The target was a winged helix-turn-helix domain-containing protein from Halobacteriales.

Target sequence, possibly a single domain: MDRQSAHWMKREDERILEFLEEEGLSTASLISREVFESVSMGHVRERLHMLAGAELVGSLTTDRTHWELTQAGQRYLDGDLDAENQPRPRLGRVLRND

Starting nanobody, numbered sequentially along the chain: QVQLQESGGGLVQAGGSLRLSCAASGQVSSIYFMGWFRQAPGKEREFVALIIRSSGRIYYADSVQGRFTISRDNAETTVYLQMNSLKPEDTAVYYCAARLSKVVDLYGNNYYWGQGTQVTVSS

The two are predicted to dock like this:
Amino acid sequence: MDRQSAHWMKREDERILEFLEEEGLSTASLISREVFESVSMGHVRERLHMLAGAELVGSLTTDRTHWELTQAGQRYLDGDLDAENQPRPRLGRVLRND
Amino acid sequence: QVQLQESGGGLVQAGGSLRLSCAASGQVSSIYFMGWFRQAPGKEREFVALIIRSSGRIYYADSVQGRFTISRDNAETTVYLQMNSLKPEDTAVYYCAARLSKVVDLYGNNYYWGQGTQVTVSS
Repeated sequence: MDRQSAHWMKREDERILEFLEEEGLSTASLISREVFESVSMGHVRERLHMLAGAELVGSLTTDRTHWELTQAGQRYLDGDLDAENQPRPRLGRVLRND
Repeated sequence: QVQLQESGGGLVQAGGSLRLSCAASGQVSSIYFMGWFRQAPGKEREFVALIIRSSGRIYYADSVQGRFTISRDNAETTVYLQMNSLKPEDTAVYYCAARLSKVVDLYGNNYYWGQGTQVTVSS
């Protein structure tokens, strides 16, 4: 029941994972509109790429437009997986201020 | 354990319409979603549309939004793709797909595919 988050995770990440658990499949656009009042599609996309780097989500297609929860992501939500032990997403190389 | 049979492909002029059908048989109660993918020569297979079996929620690729409509029969074992305002860029082999698990298998072992049906849109 108690989830074990990683130091790189943000509050939005669990909301995204929970939505994917409920829906099974979604897009950054739909998540931004349905889950958040003021979080942009671009920010959701960045979080999805971070979550994918840790193998908590996966992309349905190579164009990375449709996103799904992985077995690891489900285990994280169930409290059965420590996200710090997942592959470390490439935070410093990808997340630059523009 | 799931078999998929597509039908309805063909040749049509730009601006025209086609309707594809896909019937599922076998262990259909295990299906999480059914949908359509397509593959043009020299390109990777791409997502077109799908419908989640339990919720009925529908997703479309941006390139077909507003032109294509996915639907299903009352038994939820046949899905249809109504393709309107067809463009030459829509030319591809269209594949029906069924996925059996809500959660993705990173090795891809939870998908079933039909044989494909050719759609050709002439200019």

Every structure and outcome here reflects a computer model's prediction rather than a laboratory measurement.

The thing to know about Y111K is that it left predicted binding about the same. Tyr111, in the binder's CDR3, had only grazed the target's Leu60 and Glu68, and lysine merely brushed Leu60. The ring probably contributed little, and the starting design remained the best design so far.

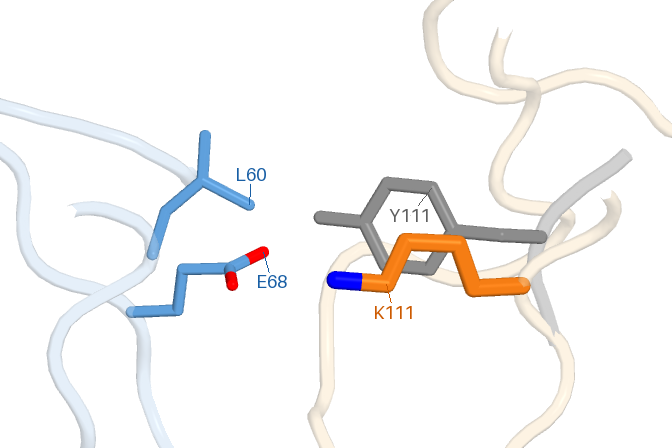
Y111K near the target's Leu60 and Glu68, with the old side chain gray, the new one orange and target residues blue. Each close-up shows one of several predicted models, with close polar atoms joined by dashes; the text goes by what most predictions agree on, which may be fewer bonds.

Comparing L50Q with the best design so far, the predicted advantage lay with the existing design. Leu50 in CDR2 had packed against Leu25 in a target loop, whereas glutamine gave no reliable pose. A polar amide was probably a poor partner for that hydrophobic side chain, so leucine stayed.

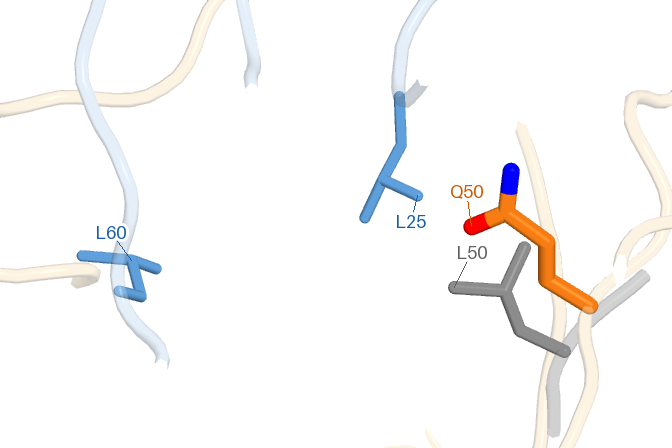
L50Q beside the target's Leu25 and Leu60.

By the model's reckoning, Y59I bound about as well as the best design so far. Tyr59 in CDR2 had hydrogen-bonded to the backbone of the target's Leu25 and packed against Leu25 and His66. Isoleucine only skimmed the target's Leu25 and Leu30, but the pose shifted and the binder's Trp113 met the target's Leu60, perhaps compensating. The substitution was not kept.

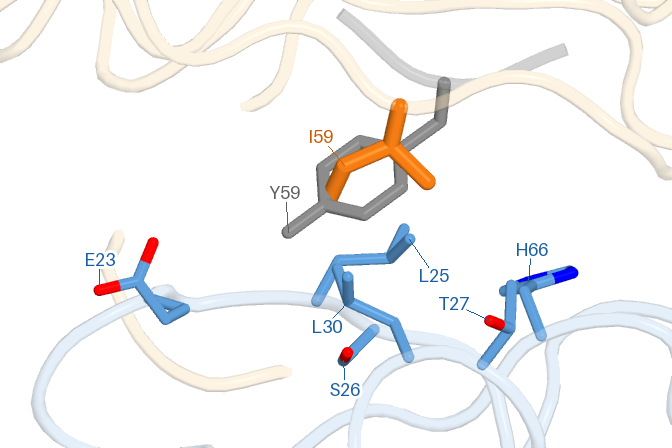
Y59I among the target's Glu23, Leu25, Thr27, Leu30 and His66.

With R57K, predicted binding appeared essentially unaffected. Arg57 in CDR2 had formed a salt bridge with the target's Glu23, and lysine did likewise. Either positive side chain seemed adequate for this acidic loop residue, and arginine was retained.

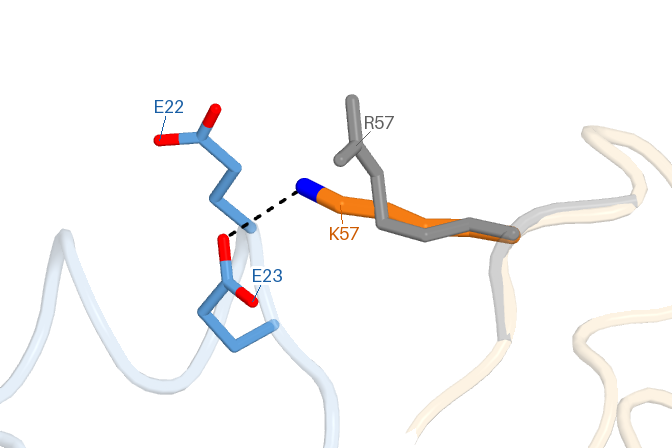
R57K near the target's Glu22 and Glu23, with the old binder laid onto the new pose.

The R99H design was expected to bind more weakly than the best design so far. Arg99 in CDR3 had made a salt bridge with Glu68 on a target strand, which histidine reduced to a hydrogen bond. Being shorter and mostly uncharged, histidine probably complemented the carboxylate less well. It was discarded.

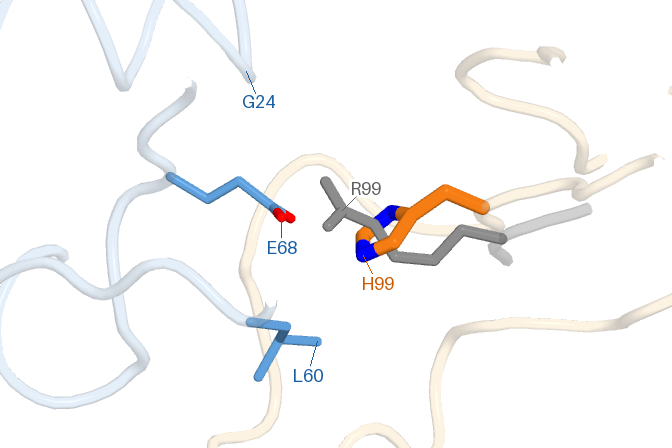
R99H with the target's Gly24, Leu60 and Glu68.

D105N strengthened the predicted interaction. Asp105 in CDR3 had made no steady contact, while asparagine packed against Gln71 in a target helix. Removing a negative charge at almost constant size may have let the loop settle closer to this acid-rich target. This became the best design so far.

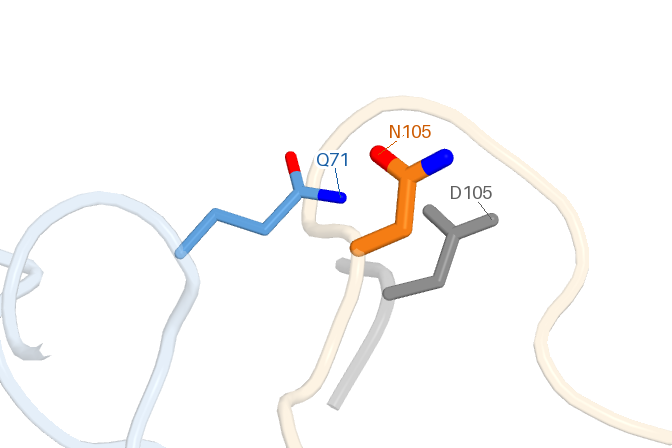
D105N beside the target's Gln71.

Set against that design, K102N was at a predicted disadvantage. Lys102 in CDR3 had hydrogen-bonded to the backbone of the target's Glu21 and Glu22 and packed on Gly24. Asparagine kept only the bond to Glu21, and the binder's Val103 lost touch with the target's Gln71. Lysine's reach and charge probably suited this acidic stretch of helix better, and it stayed.

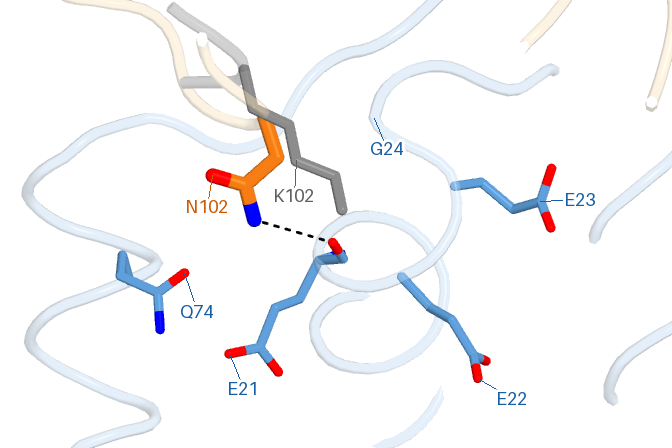
K102N alongside the target's Glu21, Glu22, Glu23 and Gly24.

The model judged V103I a stronger binder than the best design so far. Valine and isoleucine at this CDR3 position both packed against the target's Leu69, Thr70 and Gln71, so the extra carbon may simply have improved the fit. Elsewhere, the binder's Tyr32 gained a hydrogen bond to the backbone of the target's Leu25, and the binder's Tyr59 reached the target's Thr27. V103I was carried forward alongside D105N.

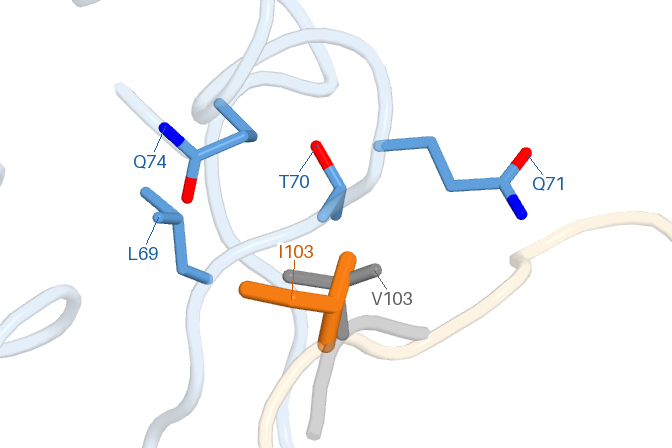
V103I with the target's Leu69, Thr70, Gln71 and Gln74.

In the presence of Y107G, modelled binding looked much the same. Tyr107 in CDR3 had hydrogen-bonded to and packed against Glu55 in a target loop, and glycine made no lasting contact. Those interactions were apparently dispensable, a reminder that a visible contact need not contribute much. The substitution was not adopted.

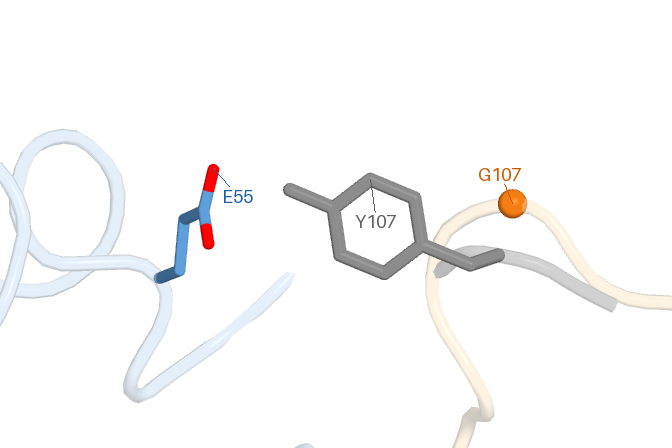
Y107G near the target's Glu55.

Y59L was predicted to bind far more weakly than the best design so far. The binder's Tyr59 had bonded to the backbone of the target's Leu25 and packed on Leu25, Thr27 and His66, whereas leucine packed only on Leu30. The binder's Val104 also lost its backbone hydrogen bond to the target's Gln71. Isoleucine had been tolerated here in the starting design, so the cost of losing tyrosine may have depended on the replacement's shape or on the intervening substitutions. Tyrosine stayed.

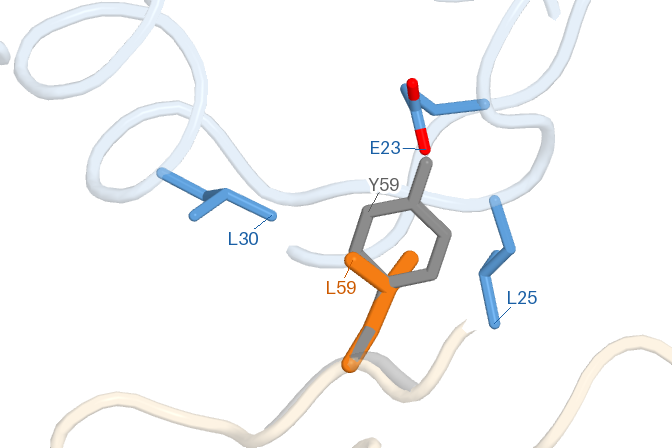
Y59L near the target's Glu23, Leu25 and Leu30, with the old binder laid onto the new pose.

I103T greatly weakened the predicted interaction. Threonine still packed on the target's Thr70 and Gln71 but lost isoleucine's contact with Leu69, and the binder's Tyr32 and Leu50 lost interactions with the target's Leu25. Since threonine resembles valine in shape, its polar hydroxyl was a likely culprit, along with being smaller than isoleucine. It was dropped.

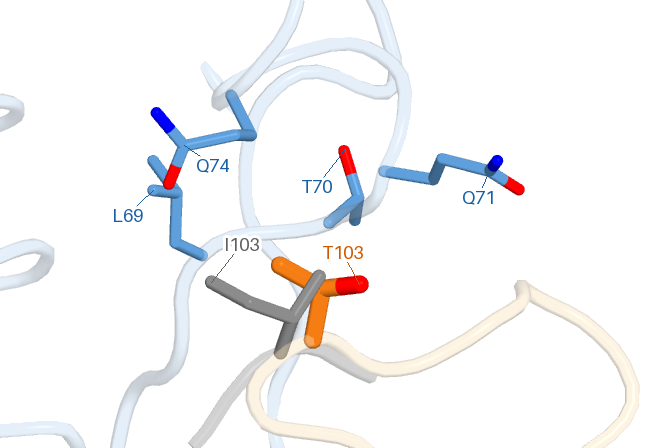
I103T with the target's Leu69, Thr70, Gln71 and Gln74.

Between L106H and the best design so far, the prediction heavily favored the latter. Leu106 in CDR3 had packed against the target's Glu55 and Thr70, and with histidine the model could not place the binder confidently. A flat, polar ring may have fitted badly where an aliphatic side chain had sat. Leucine was kept.

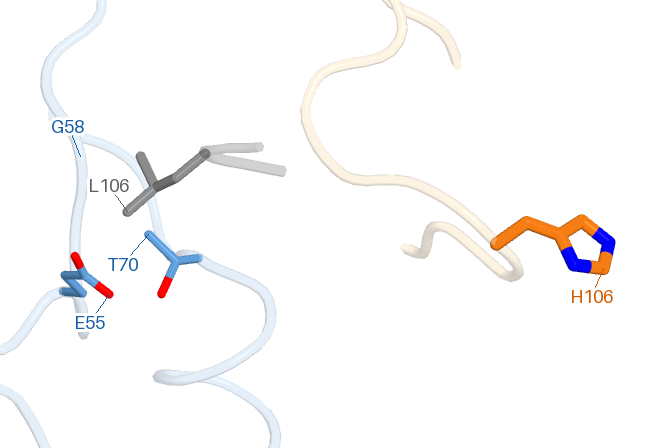
L106H near the target's Glu55, Gly58 and Thr70, with the variant laid onto the earlier design's pose.

R99H, now added to D105N+V103I, was reckoned a far weaker binder than the best design so far. Where Arg99 had formed its salt bridge with the target's Glu68, histidine this time yielded no trustworthy pose. The result again suggested that the charge pair mattered, and arginine remained.

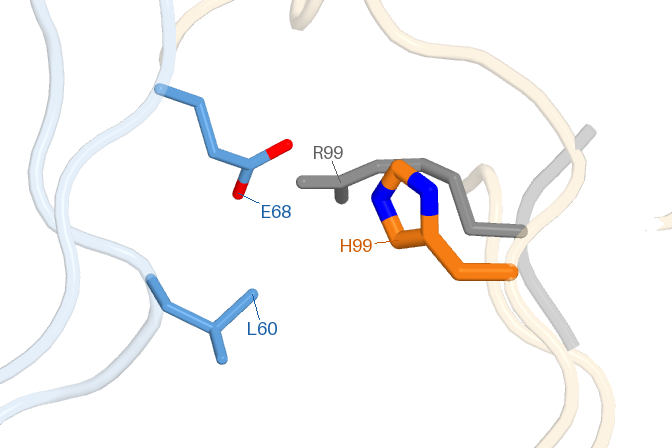
R99H with the target's Leu60 and Glu68.

With L106P, predicted binding appeared sharply diminished. Proline lost leucine's packing on the target's Glu55 and Thr70, and the binder's neighboring Tyr107 also let go of Glu55. Because Tyr107 had seemed dispensable, the likelier causes were the missing leucine and proline's constraint on the loop backbone. The substitution was rejected.

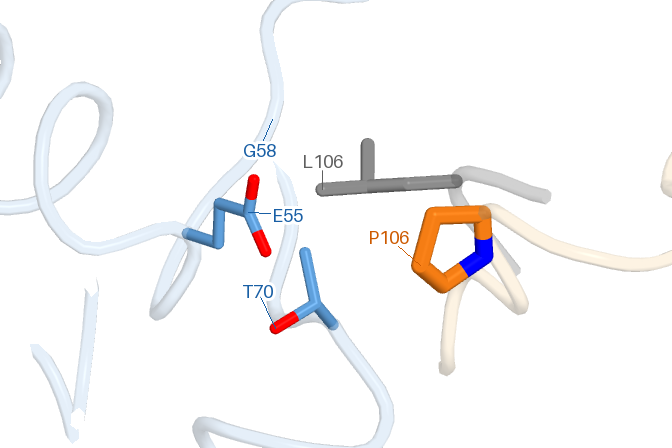
L106P near the target's Glu55, Gly58 and Thr70.

The Y111D design was expected to bind more strongly than the best design so far. Tyr111 had only brushed the target's Leu60, aspartate made no steady contact, and the binder's Lys102 lost its hydrogen bond to the backbone of the target's Glu21. The contacts did not explain the gain. Y111D was carried forward with D105N+V103I.

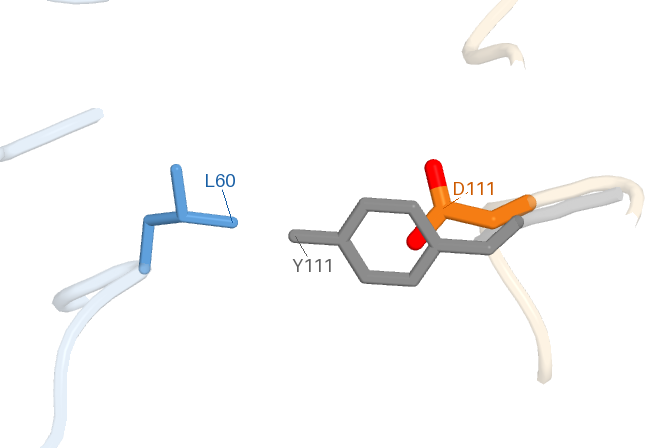
Y111D near the target's Leu60.

R99L severely weakened the predicted interaction. Arg99 had paired with the target's Glu68, but leucine could offer neither a charge nor a side-chain hydrogen bond, and no dependable pose emerged. As with histidine, losing the salt bridge was the probable cause, so arginine was retained.

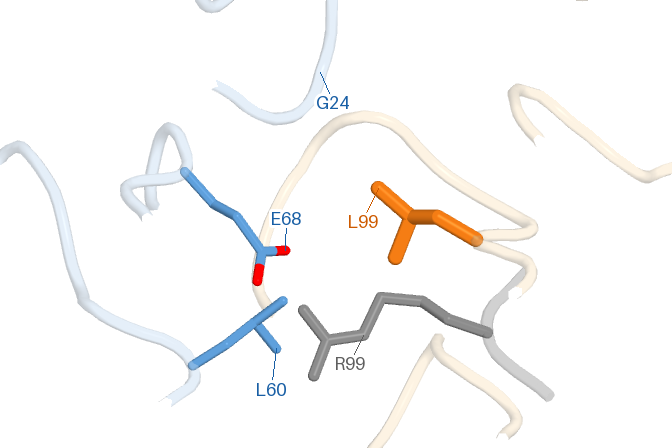
R99L with the target's Gly24, Leu60 and Glu68.

The best design overall was V103I+D105N+Y111D, which had a confidently modelled interface and was predicted to bind far better than the starting nanobody.

Final sequence: QVQLQESGGGLVQAGGSLRLSCAASGQVSSIYFMGWFRQAPGKEREFVALIIRSSGRIYYADSVQGRFTISRDNAETTVYLQMNSLKPEDTAVYYCAARLSKIVNLYGNNDYWGQGTQVTVSS

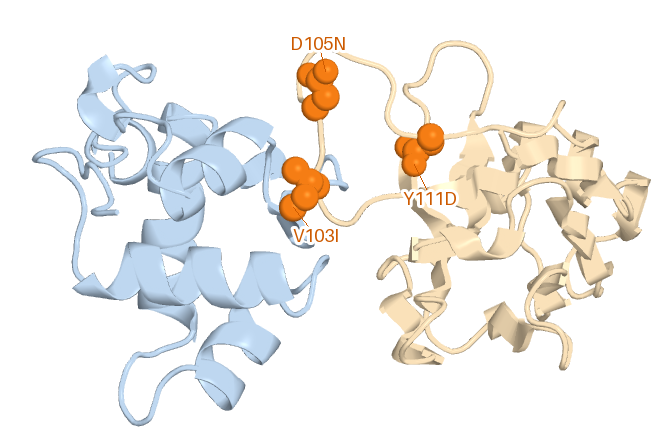
The whole final complex, with the target pale blue, the binder pale orange and side chains that differ from the start as orange spheres.

The predictions favored a binder that engaged two neighboring parts of this target. At the target's Glu68 to Gln71, CDR3 did best with arginine at 99 for the salt bridge, hydrophobic isoleucine at 103, neutral asparagine at 105 and leucine at 106. The binder's Val104, never varied, made backbone hydrogen bonds to the target's Leu69 and Gln71. Around the target's Glu22 to Leu25, the preferred binder residues were hydrophobic leucine at 50 and a long, positive lysine at 102, with tyrosine the safest choice at 59 and either arginine or lysine serving at 57.

The binder's Tyr107 appeared optional, and aspartate was favored at its position 111 without an evident contact. The predictions argued against giving up the positive charge at binder positions 99 or 102, putting polar residues in the packing positions 50, 103 or 106, and placing leucine at 59 or proline at 106.